The target is a bacterial catechol 2,3-dioxygenase-like lactoylglutathione lyase family enzyme.

Target sequence: MLGNANATPMIAVEELDRARRFYTDVLGAREVGSVGEEVVNLQTGDTRFDIYRSQYAGTNKATALTFSVDDVEAEAAELKGKGIAFEHYDMDGLERQGDVYVAEGMKTAWFKDPDGNILSLIEG

Starting minibinder: MSEEERREIERAIRRYERIMRKLQRVYRRLEERGNHEGAVLIRDLIAPYQALKERYQRALREQ

A model of the two together, with the target as the first chain:
């Protein structure tokens, strides 16, 4: 049964080394392995995921990863200090306070990796 | 689990339910106004909150 199998999420990137530096140096993911010059194995918290080289990188407009954090405002400020420019979408029904969207005890923020993959923060 | 821990878990579950109801309303409004890219991003948030809620619900059942 696949319900007992390990699964690895895969994120397409155009330039592997650039993406590797982003995920490790900017986001703080741990590199736990690699496969040649094609795949980098990463970990954040208890989650393993891979980035891999693909010509189709950056074509998905859906969220690729969501990070559950204790304090979205603090994480967003830290990432901004490392050069991340947060996305500002027109979200009728959500108030934006700086880089963070807020509503009814909810806080979230969106940004992109260098290849345009959409990443988000929520307070978990 | 202590009674205080149980009440805190129950409060968290209710909070996630409120957040998901709000996100559903925002999603519908964005779709009605033709903002499909924004709508997708809002919809993408619902699953993580549902997962957080289900983890807390499981903790209550296992008591």
């Amino acid at each position: 049964m696949l319900g007992n199998a390990n699964a690895t999420p895969m994120i397409a990137v155009e330039e592997l080394d650039r993406a590797r530096r982003f995920y490790t140096d900017v986001l703080g993911a741990r590199e736990v392995g690699s496969v040649g010059e094609e795949v980098v194995n990463l970990q954040t918290g208890d989650t393993r995921f891979d980035i891999y080289r693909s010509q189709y990188a950056g074509t998905n407009k859906a969220t690729a990863l969501t990070f559950s954090v204790d304090d979205v405002e603090a994480e967003a400020a830290e990432l901004k200090g490392k050069g991340i420019a947060f996305e500002h979408y027109d979200m009728d029904g959500l108030e934006r306070q700086g880089d963070v969207y807020v509503a009814e005890g909810m806080k979230t923020a969106w940004f992109k990796d260098p290849d345009g993959n959409i990443l988000s923060l929520i307070e978990g | 689990m202590s009674e205080e821990e149980r009440r805190e878990i129950e409060r968290a579950i209710r909070r996630y339910e409120r957040i998901m109801r709000k996100l559903q309303r925002v999603y519908r409004r964005l779709e009605e106004r033709g903002n499909h890219e924004g709508a997708v991003l809002i919809r993408d948030l619902i699953a993580p909150y549902q997962a957080l809620k289900e983890r807390y619900q499981r903790a209550l059942r296992e008591q």

All target–binder structures here are modeled, and all binding outcomes are predicted rather than measured.

## Round 1

On the binder's first helix, Ile19 rests against target Met106, and Arg33 forms a salt bridge with target Asp92. What does I19Y/R33Q do?

Predicted binding is improved, and this becomes the parent sequence. Tyr19 keeps the Met106 contact and hydrogen-bonds to the target's Gly105 backbone, while Gln33 hydrogen-bonds to Asp92. The added backbone bond may help, though neither mutation is tested alone.

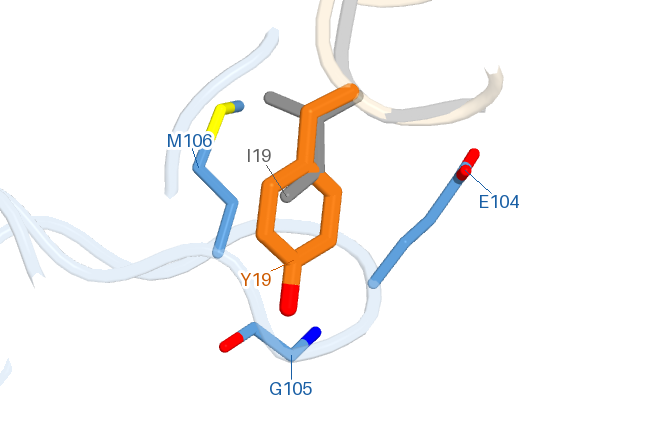
I19Y beside Glu104, Gly105 and Met106, with the old side chain gray, the new one orange and target residues blue. In every panel, a dashed line is a polar contact in that particular model; the discussion ignores those that don't recur across predictions.

## Round 2

Binder Lys22 touches target Ala103 and Glu104, while Tyr49, on the second helix, meets target Met106 and Ile122. How does K22M/Y49F fare?

The pair is computed to be favorable and is carried forward. Met22 adds a contact with Met106, and Phe49 keeps both of the tyrosine's partners. Less polar side chains plausibly suit this hydrophobic patch.

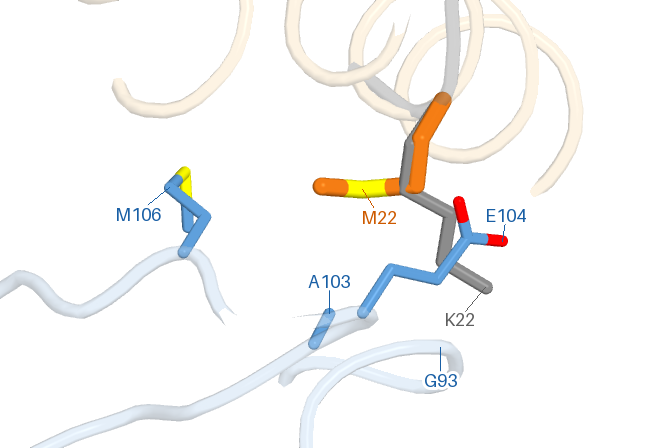
K22M near target Ala103, Glu104 and Met106.

## Round 3

On the second helix, Leu41 nestles among target Tyr89, Met91, Trp110 and Ile118, and Leu52 touches target Gly124. What follows from L41E/L52F?

The predicted effect is strongly negative, so the parent sequence stays. The variant cannot be placed reliably on the target, leaving its contacts unknown. Burying a charge in a hydrophobic pocket is a likely problem, although Phe52 may contribute.

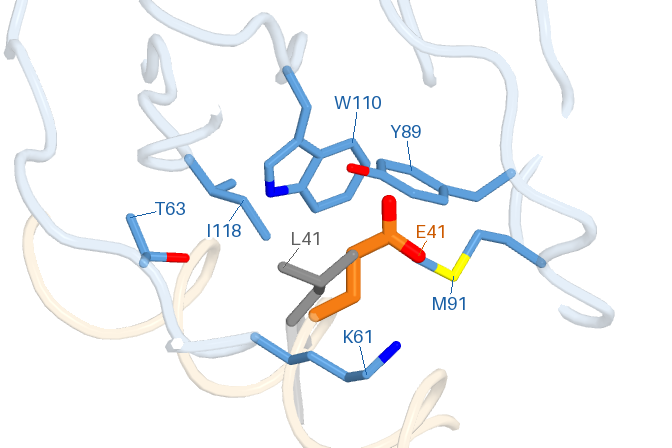
L41E overlaid on the parent's pose, among target Tyr89, Met91, Trp110 and Ile118.

## Round 4

Binder Val26 lies against target Gly93 and Leu94, and Asp44 hydrogen-bonds to the backbone and side chain of target Thr63. What happens with V26P/D44N?

Predicted binding is sharply reduced. Asn44 preserves those bonds, but Pro26 loses Leu94, and nearby Arg25 loses its salt bridge to target Glu104. Proline, which lacks a backbone hydrogen-bond donor, probably distorts the first helix.

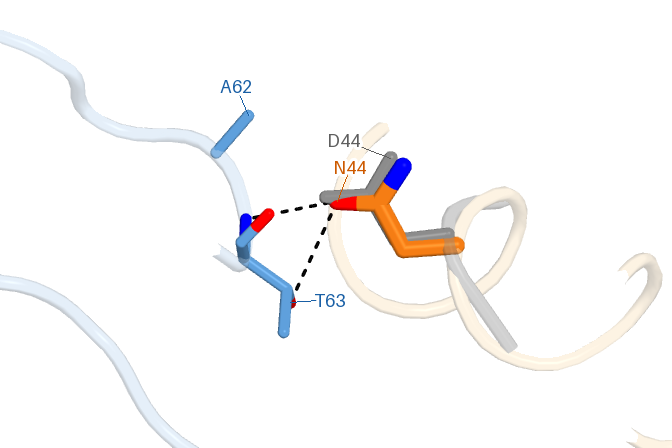
D44N beside target Ala62 and Thr63.

## Round 5

Along the second helix, Val40 contacts target Ala62, and Pro48 contacts target Thr66. Does trimming them with V40A/P48G matter?

Predicted binding is essentially unchanged, and the parent sequence is retained. Ala40 has no lasting contact, and Gly48 only grazes target Ile122, suggesting that neither original side chain is essential.

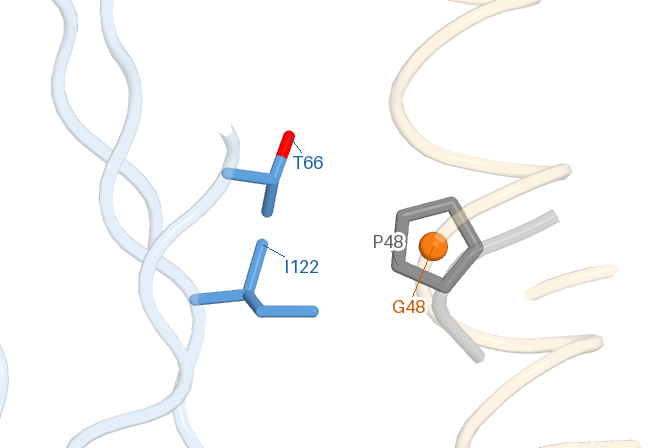
P48G near target Thr66 and Ile122.

## Round 6

Leu23, on the first helix, just brushes target Met106, while Pro48 sits on target Thr66. What about L23I/P48F?

This variant is expected to be a much weaker binder. Ile23 meets Met106, and Phe48 reaches target Thr66 and Ile122, but binder Ile42, Leu45 and Leu52 each lose a contact. The bulky ring may push the second helix out of position.

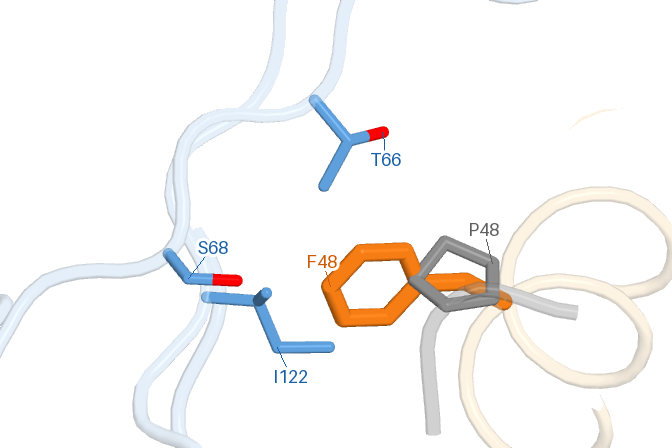
P48F with target Thr66, Ser68 and Ile122.

## Round 7

Binder Val26 touches target Gly93 and Leu94, and Phe49 spans target Met106 and Ile122. Where does V26L/F49V lead?

The pair is predicted to diminish binding. Leu26 keeps the same partners, but Val49 loses Ile122, and binder Arg29 and Leu30 fit less closely against target Asp92. Valine may be too short at 49, or leucine too large at 26.

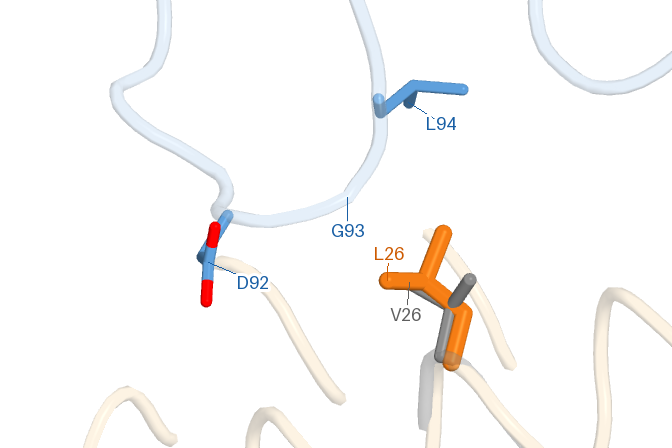
V26L beside target Asp92, Gly93 and Leu94.

## Round 8

Binder Ile42 leans on target Met91, Leu94 and Trp110, and Pro48 on target Thr66. What is the effect of I42V/P48A?

It is computed to be about neutral, and the pair is not kept. Val42 retains only Met91, and Ala48 skims target Thr66 and Ile122. New contacts from binder Tyr16 and Leu52 may offset the losses.

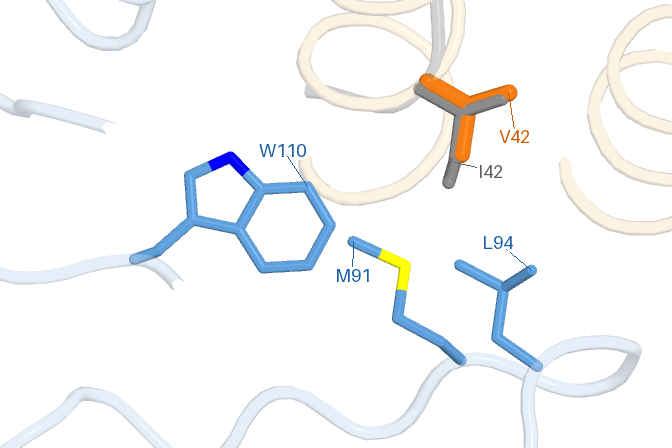
I42V near target Met91, Leu94 and Trp110.

## Round 9

Arg29, on the first helix, forms a salt bridge with target Asp92, while Asp44 hydrogen-bonds to target Thr63. How does R29K/D44I compare?

Predicted binding is reduced. Lys29 maintains the salt bridge, whereas Ile44 touches Thr63 without hydrogen-bonding to it. Losing those bonds is the likelier cause.

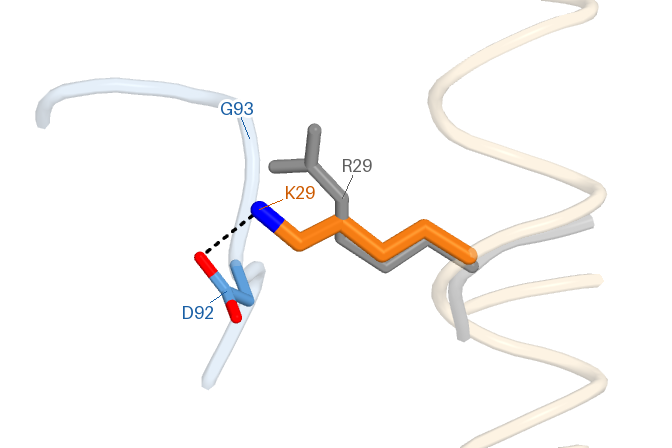
R29K beside target Asp92 and Gly93.

## Round 10

Binder Tyr19 bonds to the target's Gly105 backbone, and Leu41 fills the pocket around target Trp110. What comes of Y19N/L41M?

The combination is computed to be highly unfavorable. Asn19 still touches target Met106 but bonds to the target's Gly124 backbone instead, while Met41 keeps leucine's partners. Losing the tyrosine's hold may be responsible, though methionine could also fit less well.

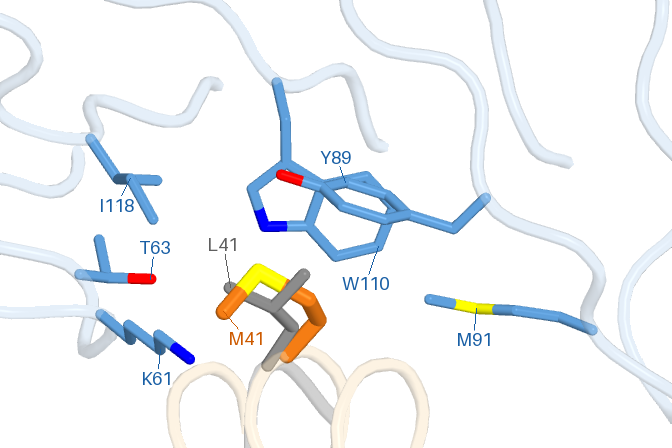
L41M among target Tyr89, Met91, Trp110 and Ile118.

## Round 11

Glu4 and Tyr56, toward opposite ends of the binder, make no sustained contact with the target. Does E4A/Y56H shift anything?

Predicted binding stays about level, and the parent sequence stands. Neither Ala4 nor His56 engages the target, which probably explains why.

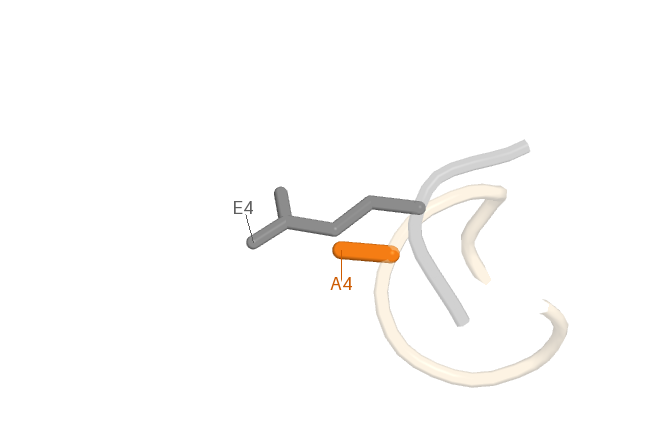
E4A, with no target residue close enough to draw.

## Round 12

Late in the first helix, Leu30 contacts target Met91 and Asp92, and Gln33 hydrogen-bonds to that aspartate. What does L30K/Q33A bring?

A far weaker binder is expected. Lys30 keeps Met91 and bonds to the target's Asp90 backbone, but neither new residue holds Asp92. Binder Tyr19 also loses target Gly105, suggesting that the whole helix shifts.

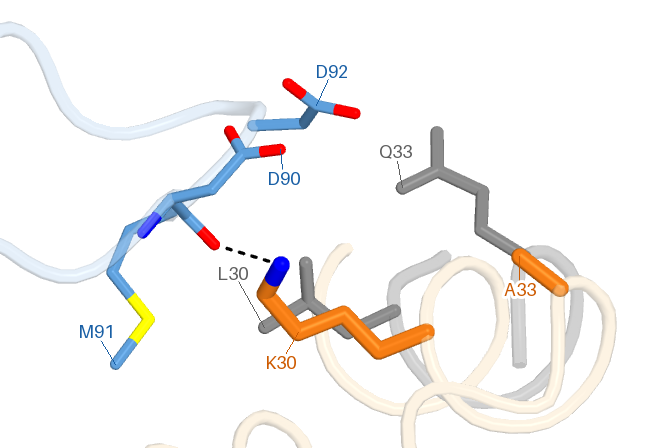
L30K/Q33A near target Asp90, Met91 and Asp92.

## Round 13

Binder Val40 and Pro48 still rest on target Ala62 and Thr66, respectively. How does V40I/P48A turn out?

The pair is predicted to boost binding and joins the parent sequence. Ile40 and Ala48 keep those partners, and binder Leu52 gains target Ile122, while contacts with target Leu94 disappear. The contacts do not clearly explain the gain. Alanine suits a helix better than proline, yet P48A brought no improvement alongside I42V.

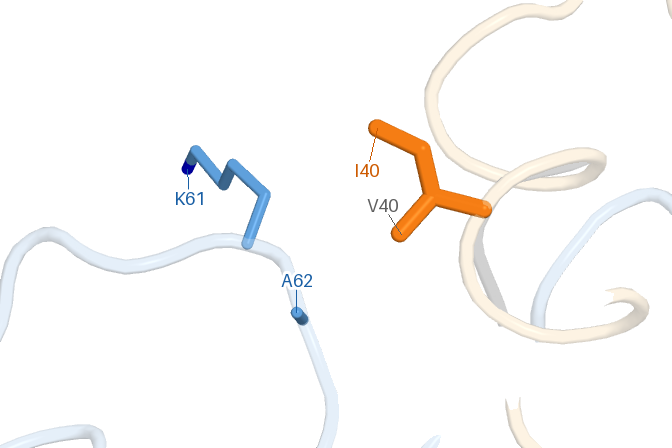
V40I beside target Lys61 and Ala62.

## Round 14

On the first helix, Tyr16 now touches target Gly124, and Gln33 bonds to target Asp92. What would Y16F/Q33K change?

The predicted effect is negligible, and neither mutation is adopted. Phe16 keeps Gly124, while Lys33 only brushes Asp92. Both the tyrosine hydroxyl and the glutamine's hydrogen bond seem dispensable here.

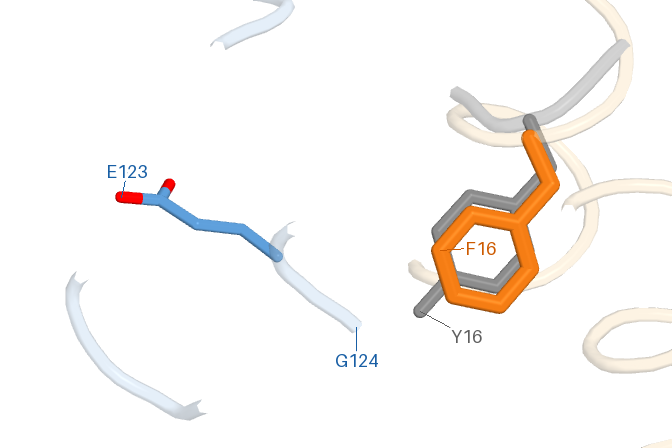
Y16F near target Glu123 and Gly124.

## Round 15

Binder Tyr19 engages target Gly105 and Met106, and Leu52 lies against target Ile122 and Gly124. What results from Y19M/L52Y?

Predicted binding is greatly reduced. Tyr52 gains a hydrogen bond to target Ser68, but Met19 loses Gly105, and binder Met22 and Arg25 also give up contacts. Removing Tyr19 may loosen the first helix, or a ring at 52 may be too bulky.

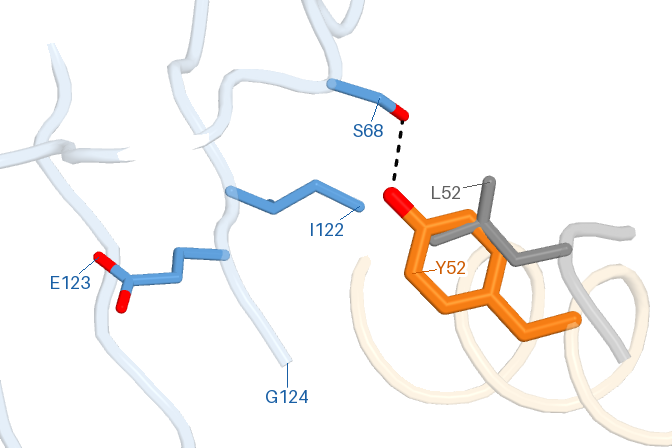
L52Y with target Ser68, Ile122 and Gly124.

## Round 16

Binder Met22 lies across target Ala103, Glu104 and Met106, while Ala48 meets target Thr66. How does M22E/A48I perform?

The computed effect is strongly negative. Glu22 puts a like charge beside Glu104, whose salt bridge with binder Arg25 disappears, and Ile48 still touches Thr66. Repulsion is a plausible cause, perhaps compounded by bulk at 48.

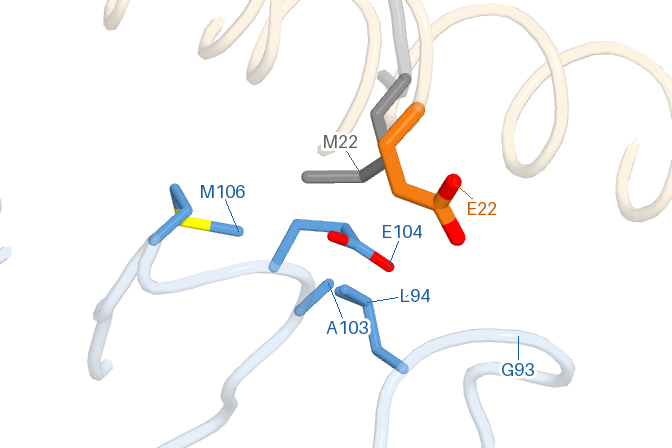
M22E near target Ala103, Glu104 and Met106.

## Round 17

Binder Tyr19 bonds to target Gly105, and Arg25 pairs with target Glu104. What happens under Y19V/R25Y?

The mutations are computed to be unfavorable. Val19 touches target Ala103, Glu104 and Met106 but makes no backbone bond, and Tyr25 finds no stable partner. The missing polar interactions probably account for the decline.

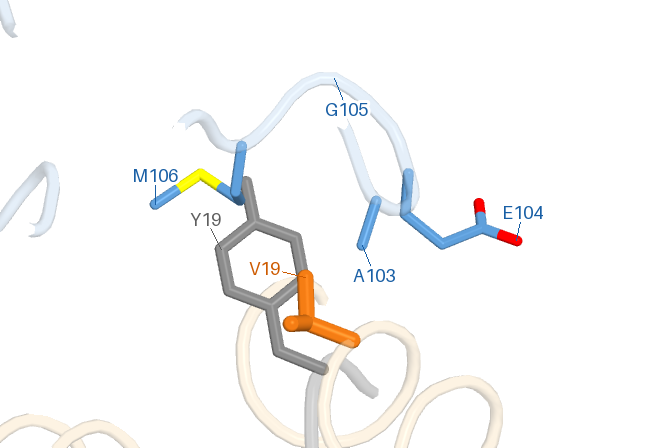
Y19V beside target Ala103, Glu104, Gly105 and Met106.

## Round 18

On the second helix, Glu37 touches target Lys61, and Leu45 sits against target Thr108 and Trp110. What does E37D/L45W do?

It is predicted to diminish binding substantially. Asp37 forms a salt bridge with Lys61, and Trp45 adds target Leu94, Met106 and Lys107. However, binder Tyr19 and Arg25 lose their bonds to the target, so the large ring may displace the first helix.

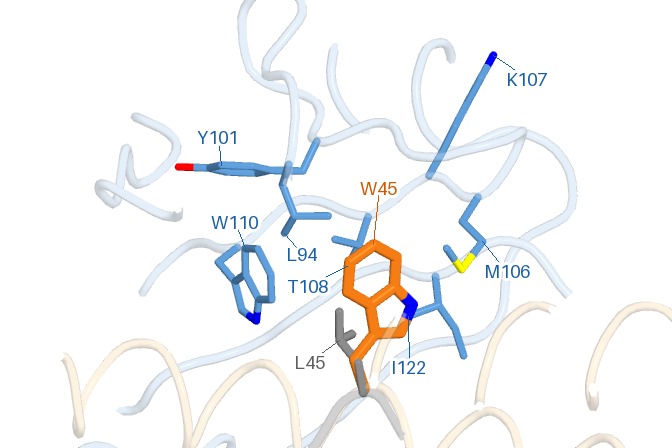
L45W among target Leu94, Met106, Lys107, Thr108 and Trp110.

## What the predictions favor

The best design comes from round 13 and is expected to be a much stronger binder than the start. It carries I19Y/K22M/R33Q/V40I/P48A/Y49F.

Final sequence: MSEEERREIERAIRRYERYMRMLQRVYRRLEEQGNHEGAILIRDLIAAFQALKERYQRALREQ

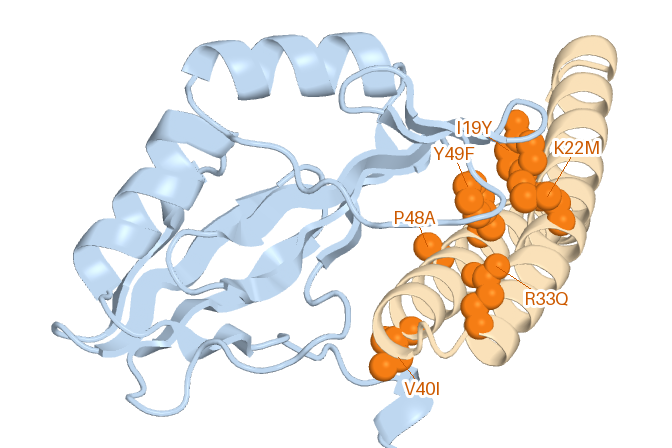
The final complex, with the target pale blue, the binder pale orange and the mutated side chains as orange spheres.

Because mutations come in pairs, preferences at single positions are inferences. The predictions favor a hydrophobic center, with binder Leu41 and Leu45 around target Trp110, and binder Met22 and Phe49 against target Met106. Nearby, isoleucine at 40 works well with a small alanine at 48.

Around that center, they favor polar anchors: tyrosine at 19 for the target's Gly105 backbone, arginine at 25 for target Glu104, and a hydrogen-bonding aspartate at 44 for target Thr63. Binder Arg29 and Leu30 help hold the target loop around Asp92.

The predictions argue against negative charge at 22 or 41, proline at 26, bulky replacements at 45, 48 or 52, and giving up Tyr19. Extra local contacts appear to be worth little when they dislodge the anchors elsewhere.